# An antibody Fv against a flavobacterial arginyl-tRNA synthetase

The antibody covers a surface made of a short helix, neighboring strands and their connecting loops, where aliphatic side chains lie among charged and polar ones. This surface belongs to arginyl-tRNA synthetase from an unclassified member of the Flavobacteriaceae.

Target sequence: MIKNLSYNSKKNKAVLFELVGRPLSLIERFKLRGIGSNKLVITDASKEIVELLRLDNNINYCNIEIRKNGIIIRFRSLLETYGLIIPYYKLVIYKGESKIYSFYKDQHYVKFLVNNKNSTLFVNKVVRLKTEYQKKMGLN

Starting antibody: VH: EVQLQESGPSLVKPSQTLSLTCSVTGDGVKDDRWSWIRKFPGNKLEYMGYIRQDGFTYYHPSLKSRISITRDTSKNQYYLQLNSVTTEDTATYYCASWETSVWGAGTTVTVSS VL: DIVLTQSPATLSVTPGDSVSLSCRASQSIVELLHWYQQKSHESPRLLIKYADIRASGIPSRFSGSGSGTDFTLSINSVETEDFGMYFCQQHSLLLSTFGGGTKLEIK

Structure prediction before any mutation:
């Protein structure tokens, strides 16, 4: 799901909780050494996301947040913030060339550069959390 | 490997429509983002626009009122139409793959009476 | 619009020399920059993608570096087949823009 997340409304909180679970606790954030990515430059995206991104005449960026049961990929369009909301059971991760990763939910995707150590560690953390979630739920 | 070949007229009269074809081999025209790029006399390059795998098109703002990029998956081709040409549209026109950055050989189009 | 400025406009060298070509972006493009070679009457040939990754089949004497706004294409020990035009491209979700090119010519 792609959703306008510009405001931290009760409705938005409920949708995020339903799809990707609660925010991680302070203890969980500490154990993971953080739950948010640095700013990642977007290299490509699916149609609906590109239509939002092209409204700006600048290079586009995203940030990834870890939730209990999935992730949120946040990006800007003009003055608004949108999110691609991906539960772990829907998350598909492709590693392309050594710098480019692709995160998919069905037909929606974002491709971005992973060009430093912190971003590499974060993506590997997401891969590990997805795998652990799938084993816990018996999804393989 | 991807190969691209442009084809079309080498001479077009002002006010007419320039129509070019790009024939693609080694990949499906539905499987990449396909571009049209032109090189003016004096070696200035302009990225004209592209067509995506899903059929979405994006055009240079200066051309948006007169450009059209389309495709035919059964022929594995995609097309450029540029309406209402002037002598300023004289250029070498290239088709290109966005993903692989492979270009065709180019076709020179002169706009002249 | 992202403007790419290449320098020098022309570079005259002897085979065996090592050279560096510059591309500067008007704003940060991170590493979203490609380098091409174009010889007379030929298709542009991709040399370097994403600032520093050699394209398949490109000799190791070609290398790229830079991030943000300043980018360099280096050619160690220029060979006779290397003479021609070199240009940079920003390759992003925006429509690409291109540098004005650097002509590499025999001295």

All structures and changes in binding here are computed, not measured. Antibody residues carry the prefix HC (heavy chain) or LC (light chain) and are numbered sequentially along each chain. Residues without a prefix belong to the target.

Initially, the heavy chain meets strand residue D44 and helix residues K47 and R54. The light chain covers nonpolar V41, I59, I100 and L113 and forms salt bridges with E97 and K99.

## Design 1: LC Y50I

In CDR-L2, LC Y50 makes a backbone hydrogen bond to K99 and rests against I100 and L113. Put simply, replacing it with isoleucine is predicted to make the antibody stick more tightly, giving the best design so far.

The isoleucine loses the hydrogen bond but keeps both nonpolar partners and adds S98. Elsewhere, I59 passes from LC L32 to LC L94. An aliphatic group plausibly suits this greasy patch, though the shifted packing may also contribute.

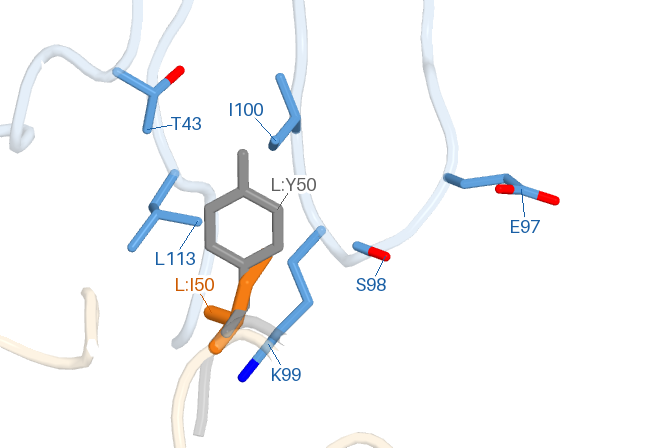
LC Y50I with T43, E97, S98, K99, I100 and L113, showing the old side chain in gray, the new in orange and target residues in blue. The close-ups each come from a single predicted structure, whose polar contacts are dashed; the description keeps to bonds found in a majority of the models.

## Design 2: HC Y58F and LC L94F

HC Y58 in CDR-H2 leans on R54, while LC L94 in CDR-L3 lies along N57, N58 and I59. The computed verdict on making both phenylalanine: probably a neutral change. Neither edit is kept.

HC F58 still meets R54, so that contact appears not to need the hydroxyl. LC F94 moves to V50, L53 and R54, perhaps trading loop contacts for comparable ones on the helix.

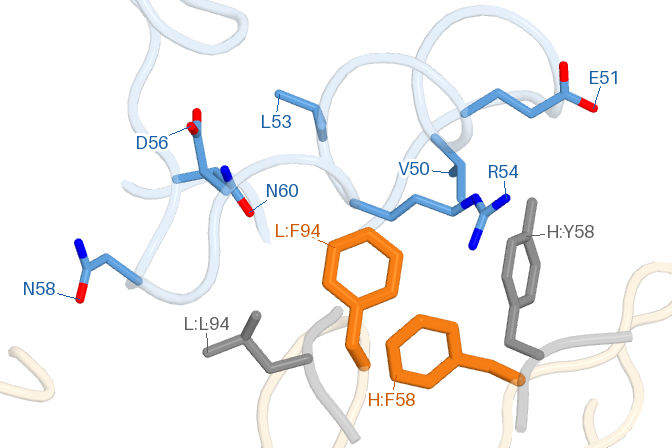
LC L94F and HC Y58F with V50, E51, L53, R54 and N58.

## Design 3: LC L94Y

The same leucine, beside N57, N58 and I59, now becomes tyrosine. The edit is predicted to be unfavorable for binding and is dropped.

The tyrosine packs only against R54. A new hydrogen bond from HC Y58 to E51 apparently fails to repay the lost loop packing.

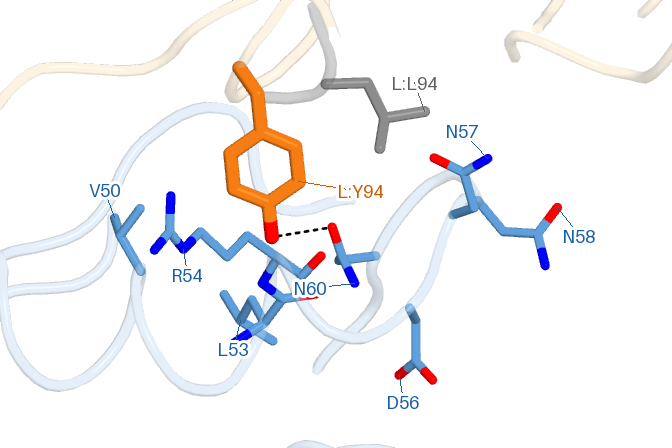
LC L94Y with V50, L53, R54, N57 and N58.

## Design 4: LC I50V and LC L94S

Two side chains shrink: LC I50, which touches S98, I100 and L113, and LC L94, on the N57–I59 loop. As modelled, this variant may well bind far less tightly than the best design so far, and it is set aside.

No reliable bound arrangement emerges. Loss of nonpolar surface is a plausible cause, but neither edit can be blamed alone.

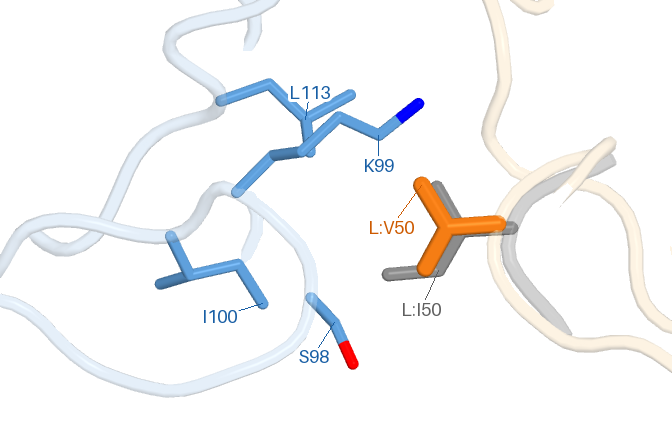
LC I50V with S98, K99, I100 and L113.

## Design 5: HC F56V

The ring of HC F56 in CDR-H2 lies against K47. With valine there, the antibody is expected to stick much as before, so phenylalanine stays.

Valine only grazes K47, suggesting that this contact contributes little in the present pose.

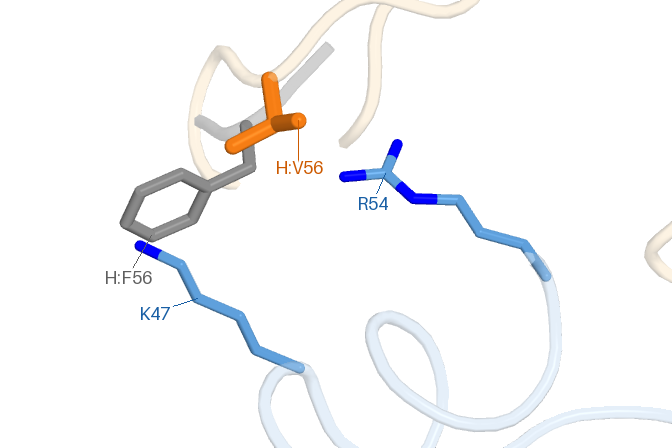
HC F56V with K47 and R54.

## Design 6: LC E31G

LC E31 in CDR-L1 forms a salt bridge with K99 and touches N115. The prediction for glycine reads: probably a worse binder. Glutamate is retained.

Glycine merely brushes L113, and LC L94 leaves its loop partners for R54. Although HC R52 gains a hydrogen bond to Y109, the lost charge pair and a more flexible CDR likely cost more.

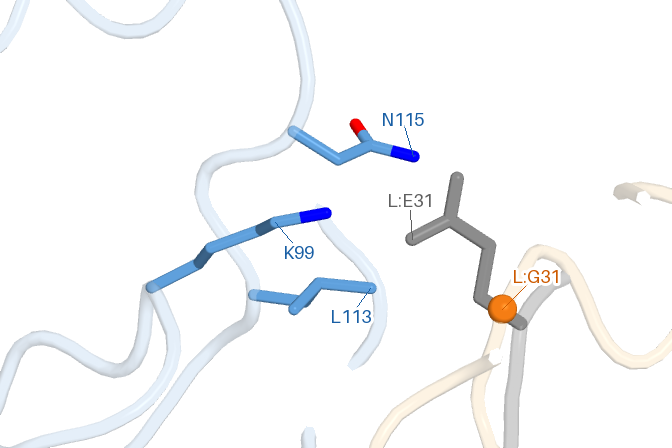
LC E31G with K99, L113 and N115.

## Design 7: LC I29L and LC L94Y

LC I29 in CDR-L1 contacts I59, as does LC L94, which also meets N57 and N58. Together, the edits are computed to be strongly unfavorable for binding and are discarded.

The antibody cannot be placed with confidence. Since LC L94Y alone does less harm, the altered branching at LC position 29 may add to the disturbance near I59.

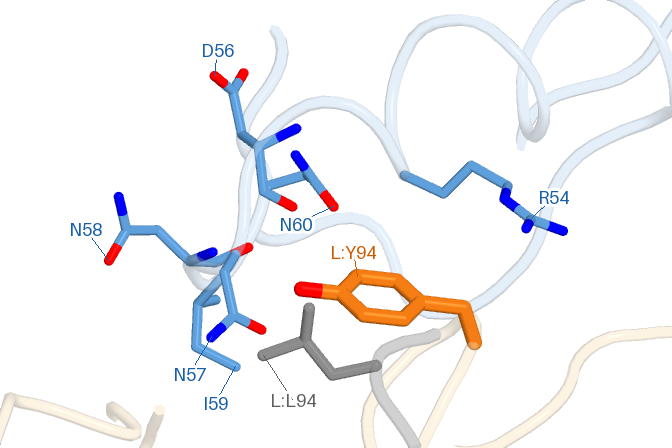
LC L94Y, with the variant laid onto the earlier design's pose, near R54, N57, N58 and I59.

## Design 8: HC W98G and LC I50Y

HC W98 in CDR-H3, which only skims T43, becomes glycine, while LC I50, against S98, I100 and L113, returns to tyrosine. By prediction, this variant may well bind more tightly than the best design so far, and both edits are carried forward.

Glycine makes no lasting contact, and tyrosine keeps the isoleucine's partners. HC F56 gains V50, LC L32 gains V41, and LC L94 exchanges N57 and N58 for R54. Only HC W98G now distinguishes this design from the start, which points to it as the useful edit. Removing a bulky ring may let neighboring loops settle.

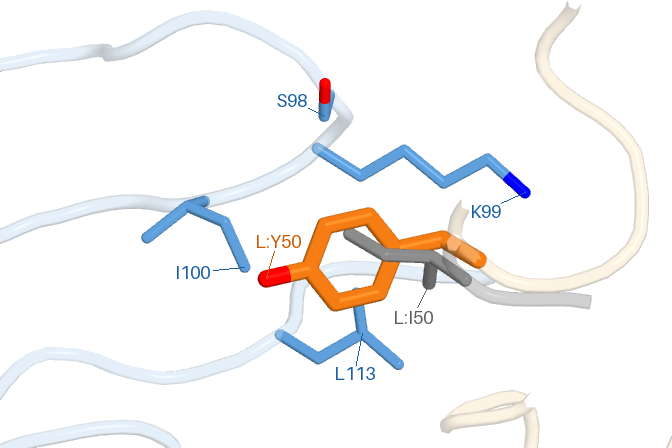
LC I50Y with S98, K99, I100 and L113.

## Design 9: LC L93K

LC L93 in CDR-L3 nestles against T43, D44 and V50. In plain terms, lysine here is predicted to make the antibody stick far less tightly, and leucine remains.

No trustworthy pose is found. Despite the nearby D44, the likely problem is the cost of burying a charge where leucine had packed.

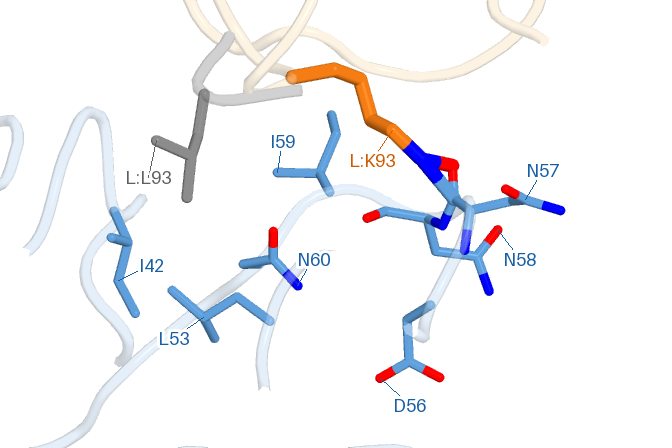
LC L93K with I42, L53, D56, N58, I59 and N60.

## Design 10: HC T57W

HC T57 in CDR-H2 makes only glancing contact with R54. The modelled assessment of tryptophan: probably a better binder. This becomes the best design so far.

The tryptophan has no steady partner on the target. HC R52 gains a hydrogen bond to Y109, HC F56 meets K47 and LC K49 packs against E97, while light-chain contacts with I59, Y61 and S98 lapse. The effect may be indirect, through the shape of CDR-H2, but the contacts do not establish this.

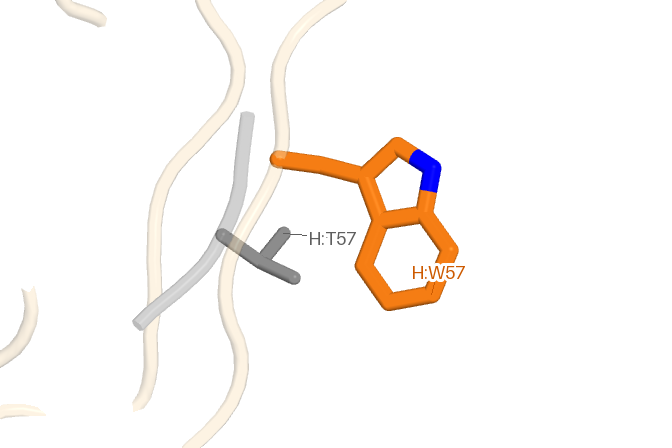
HC T57W, with no target residue close enough to be drawn.

## Design 11: LC V30D

LC V30 in CDR-L1 sits against V41. Changing it to aspartate is predicted to be neutral for binding, and the edit is not adopted.

Aspartate keeps V41 and hydrogen-bonds to N115, while HC R52 loses Y109. The new bond may just offset the cost of stripping water from a carboxylate.

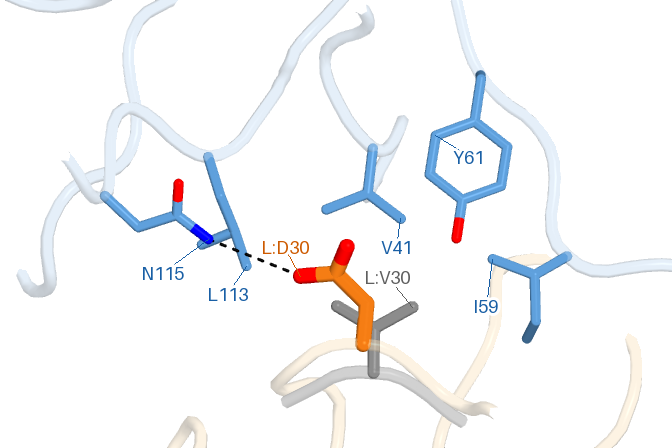
LC V30D with V41, I59, Y61, L113 and N115.

## Design 12: HC F56V and LC L93T

HC F56 now spans K47, V50 and E51, and LC L93 contacts D44, L53 and N60. Taken together, these smaller replacements may well leave modelled binding much weaker than in the best design so far. Neither is kept.

Valine retains K47 and V50, but threonine shifts to N58 and I59, and LC Y50 loses T43 and its bond to K99. The earlier neutrality of HC F56V casts suspicion on LC L93T, although that comparison involves a different background.

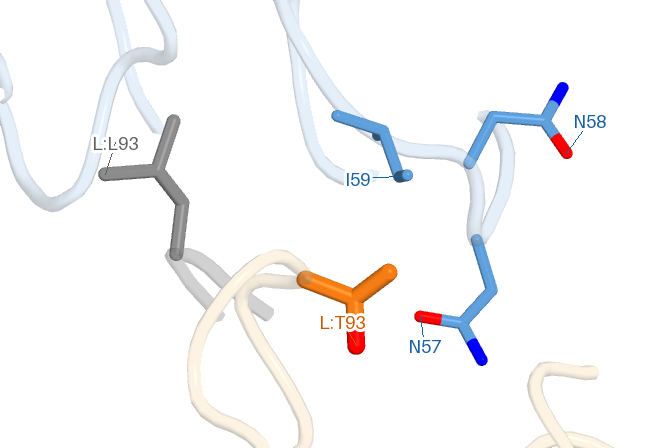
LC L93T, with the old binder laid onto the new pose, near N57, N58 and I59.

## Design 13: HC Y58S

HC Y58 lays its ring against R54. With serine instead, the antibody is predicted to hold on about as before, and tyrosine stays.

Serine scarcely reaches R54, but HC W57 gains a backbone hydrogen bond to that arginine, which may compensate.

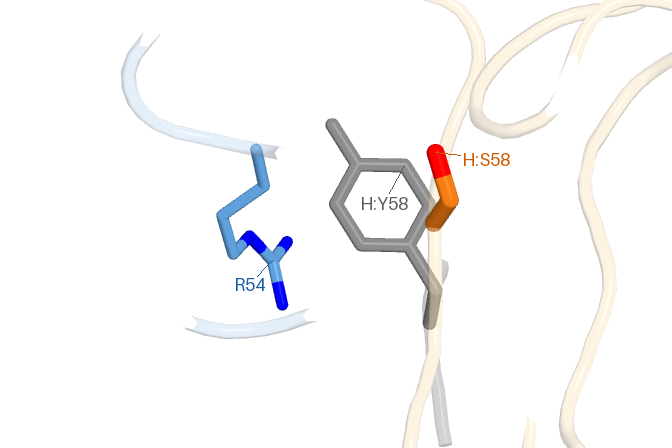
HC Y58S with R54.

## Design 14: LC I29Y

LC I29 at this stage lies only lightly against I59. The computed reading for tyrosine: probably a much worse binder. The edit is rejected.

Tyrosine finds no stable target contact, LC E31 loses its salt bridge with K99, and HC R52 loses Y109. This position often points inward to support CDR-L1, so a differently shaped side chain may distort the loop, which would also fit design 7.

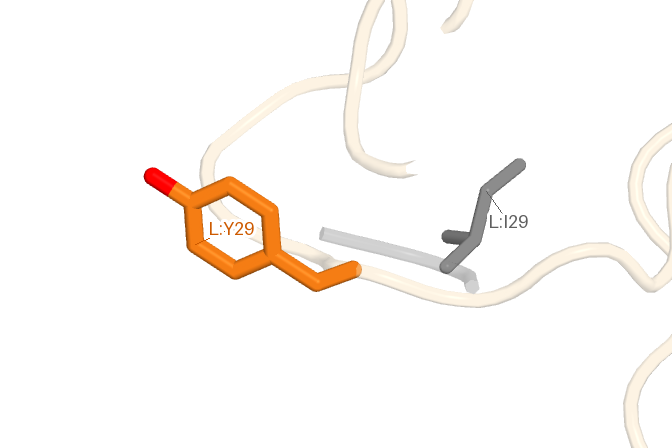
LC I29Y, with the old binder laid onto the new pose and no target residue near enough to be drawn.

## Design 15: HC R52W and LC I53M

HC R52 in CDR-H2 forms a salt bridge with D44 and hydrogen-bonds to Y109 and the backbone of A45. LC I53 in CDR-L2 rests on K99. The doubly edited variant may well bind far less tightly than the best design so far, according to the prediction, and is dropped.

Tryptophan lies against K47 and V50, and methionine against E97 and K99. New salt bridges join HC R33 to D44 and HC D54 to K47. Losing the arginine's polar network is the likelier cause, though the edits are not separated.

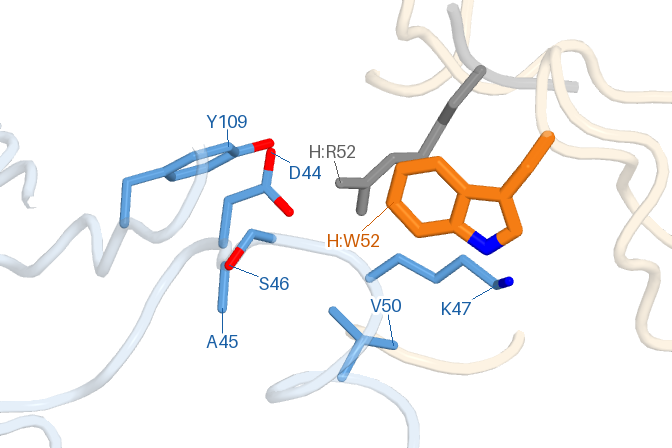
HC R52W with D44, A45, S46, K47, V50 and Y109.

## The resulting antibody

The best overall is design 10, which carries HC W98G and HC T57W, with LC Y50 restored. It is predicted to bind far better than the start, and its modelled interface is moderately confident.

Final antibody: VH: EVQLQESGPSLVKPSQTLSLTCSVTGDGVKDDRWSWIRKFPGNKLEYMGYIRQDGFWYYHPSLKSRISITRDTSKNQYYLQLNSVTTEDTATYYCASGETSVWGAGTTVTVSS VL: DIVLTQSPATLSVTPGDSVSLSCRASQSIVELLHWYQQKSHESPRLLIKYADIRASGIPSRFSGSGSGTDFTLSINSVETEDFGMYFCQQHSLLLSTFGGGTKLEIK

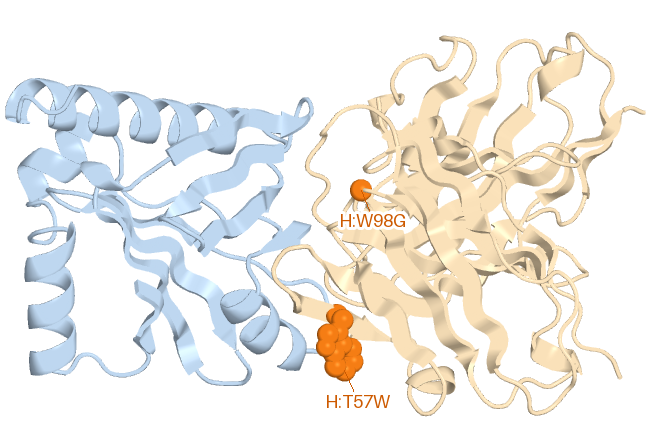
The whole final complex, with the target pale blue, the binder pale orange and side chains that differ from the start as orange spheres.

## What this target wants from a binder

The predictions favor nonpolar packing flanked by matched charges. They prefer leucine at LC 93, near D44 and L53, and leucine over tyrosine at LC 94. Either tyrosine or isoleucine at LC 50 can cover I100 and L113. Among the charges, LC E31 opposite K99 has the clearest support, followed by HC R52 opposite D44. The pairings of LC D52 with K99 and LC K49 with E97 appear in the final model but are untested.

Away from direct contact, the predictions favor glycine at HC 98, tryptophan at HC 57 and the original isoleucine at LC 29. They tolerate valine at HC 56, serine at HC 58 and aspartate at LC 30, each taken singly. They argue against an aromatic ring at LC 29, removal of the acid at LC 31, and a positive charge, or probably a small polar side chain, at LC 93.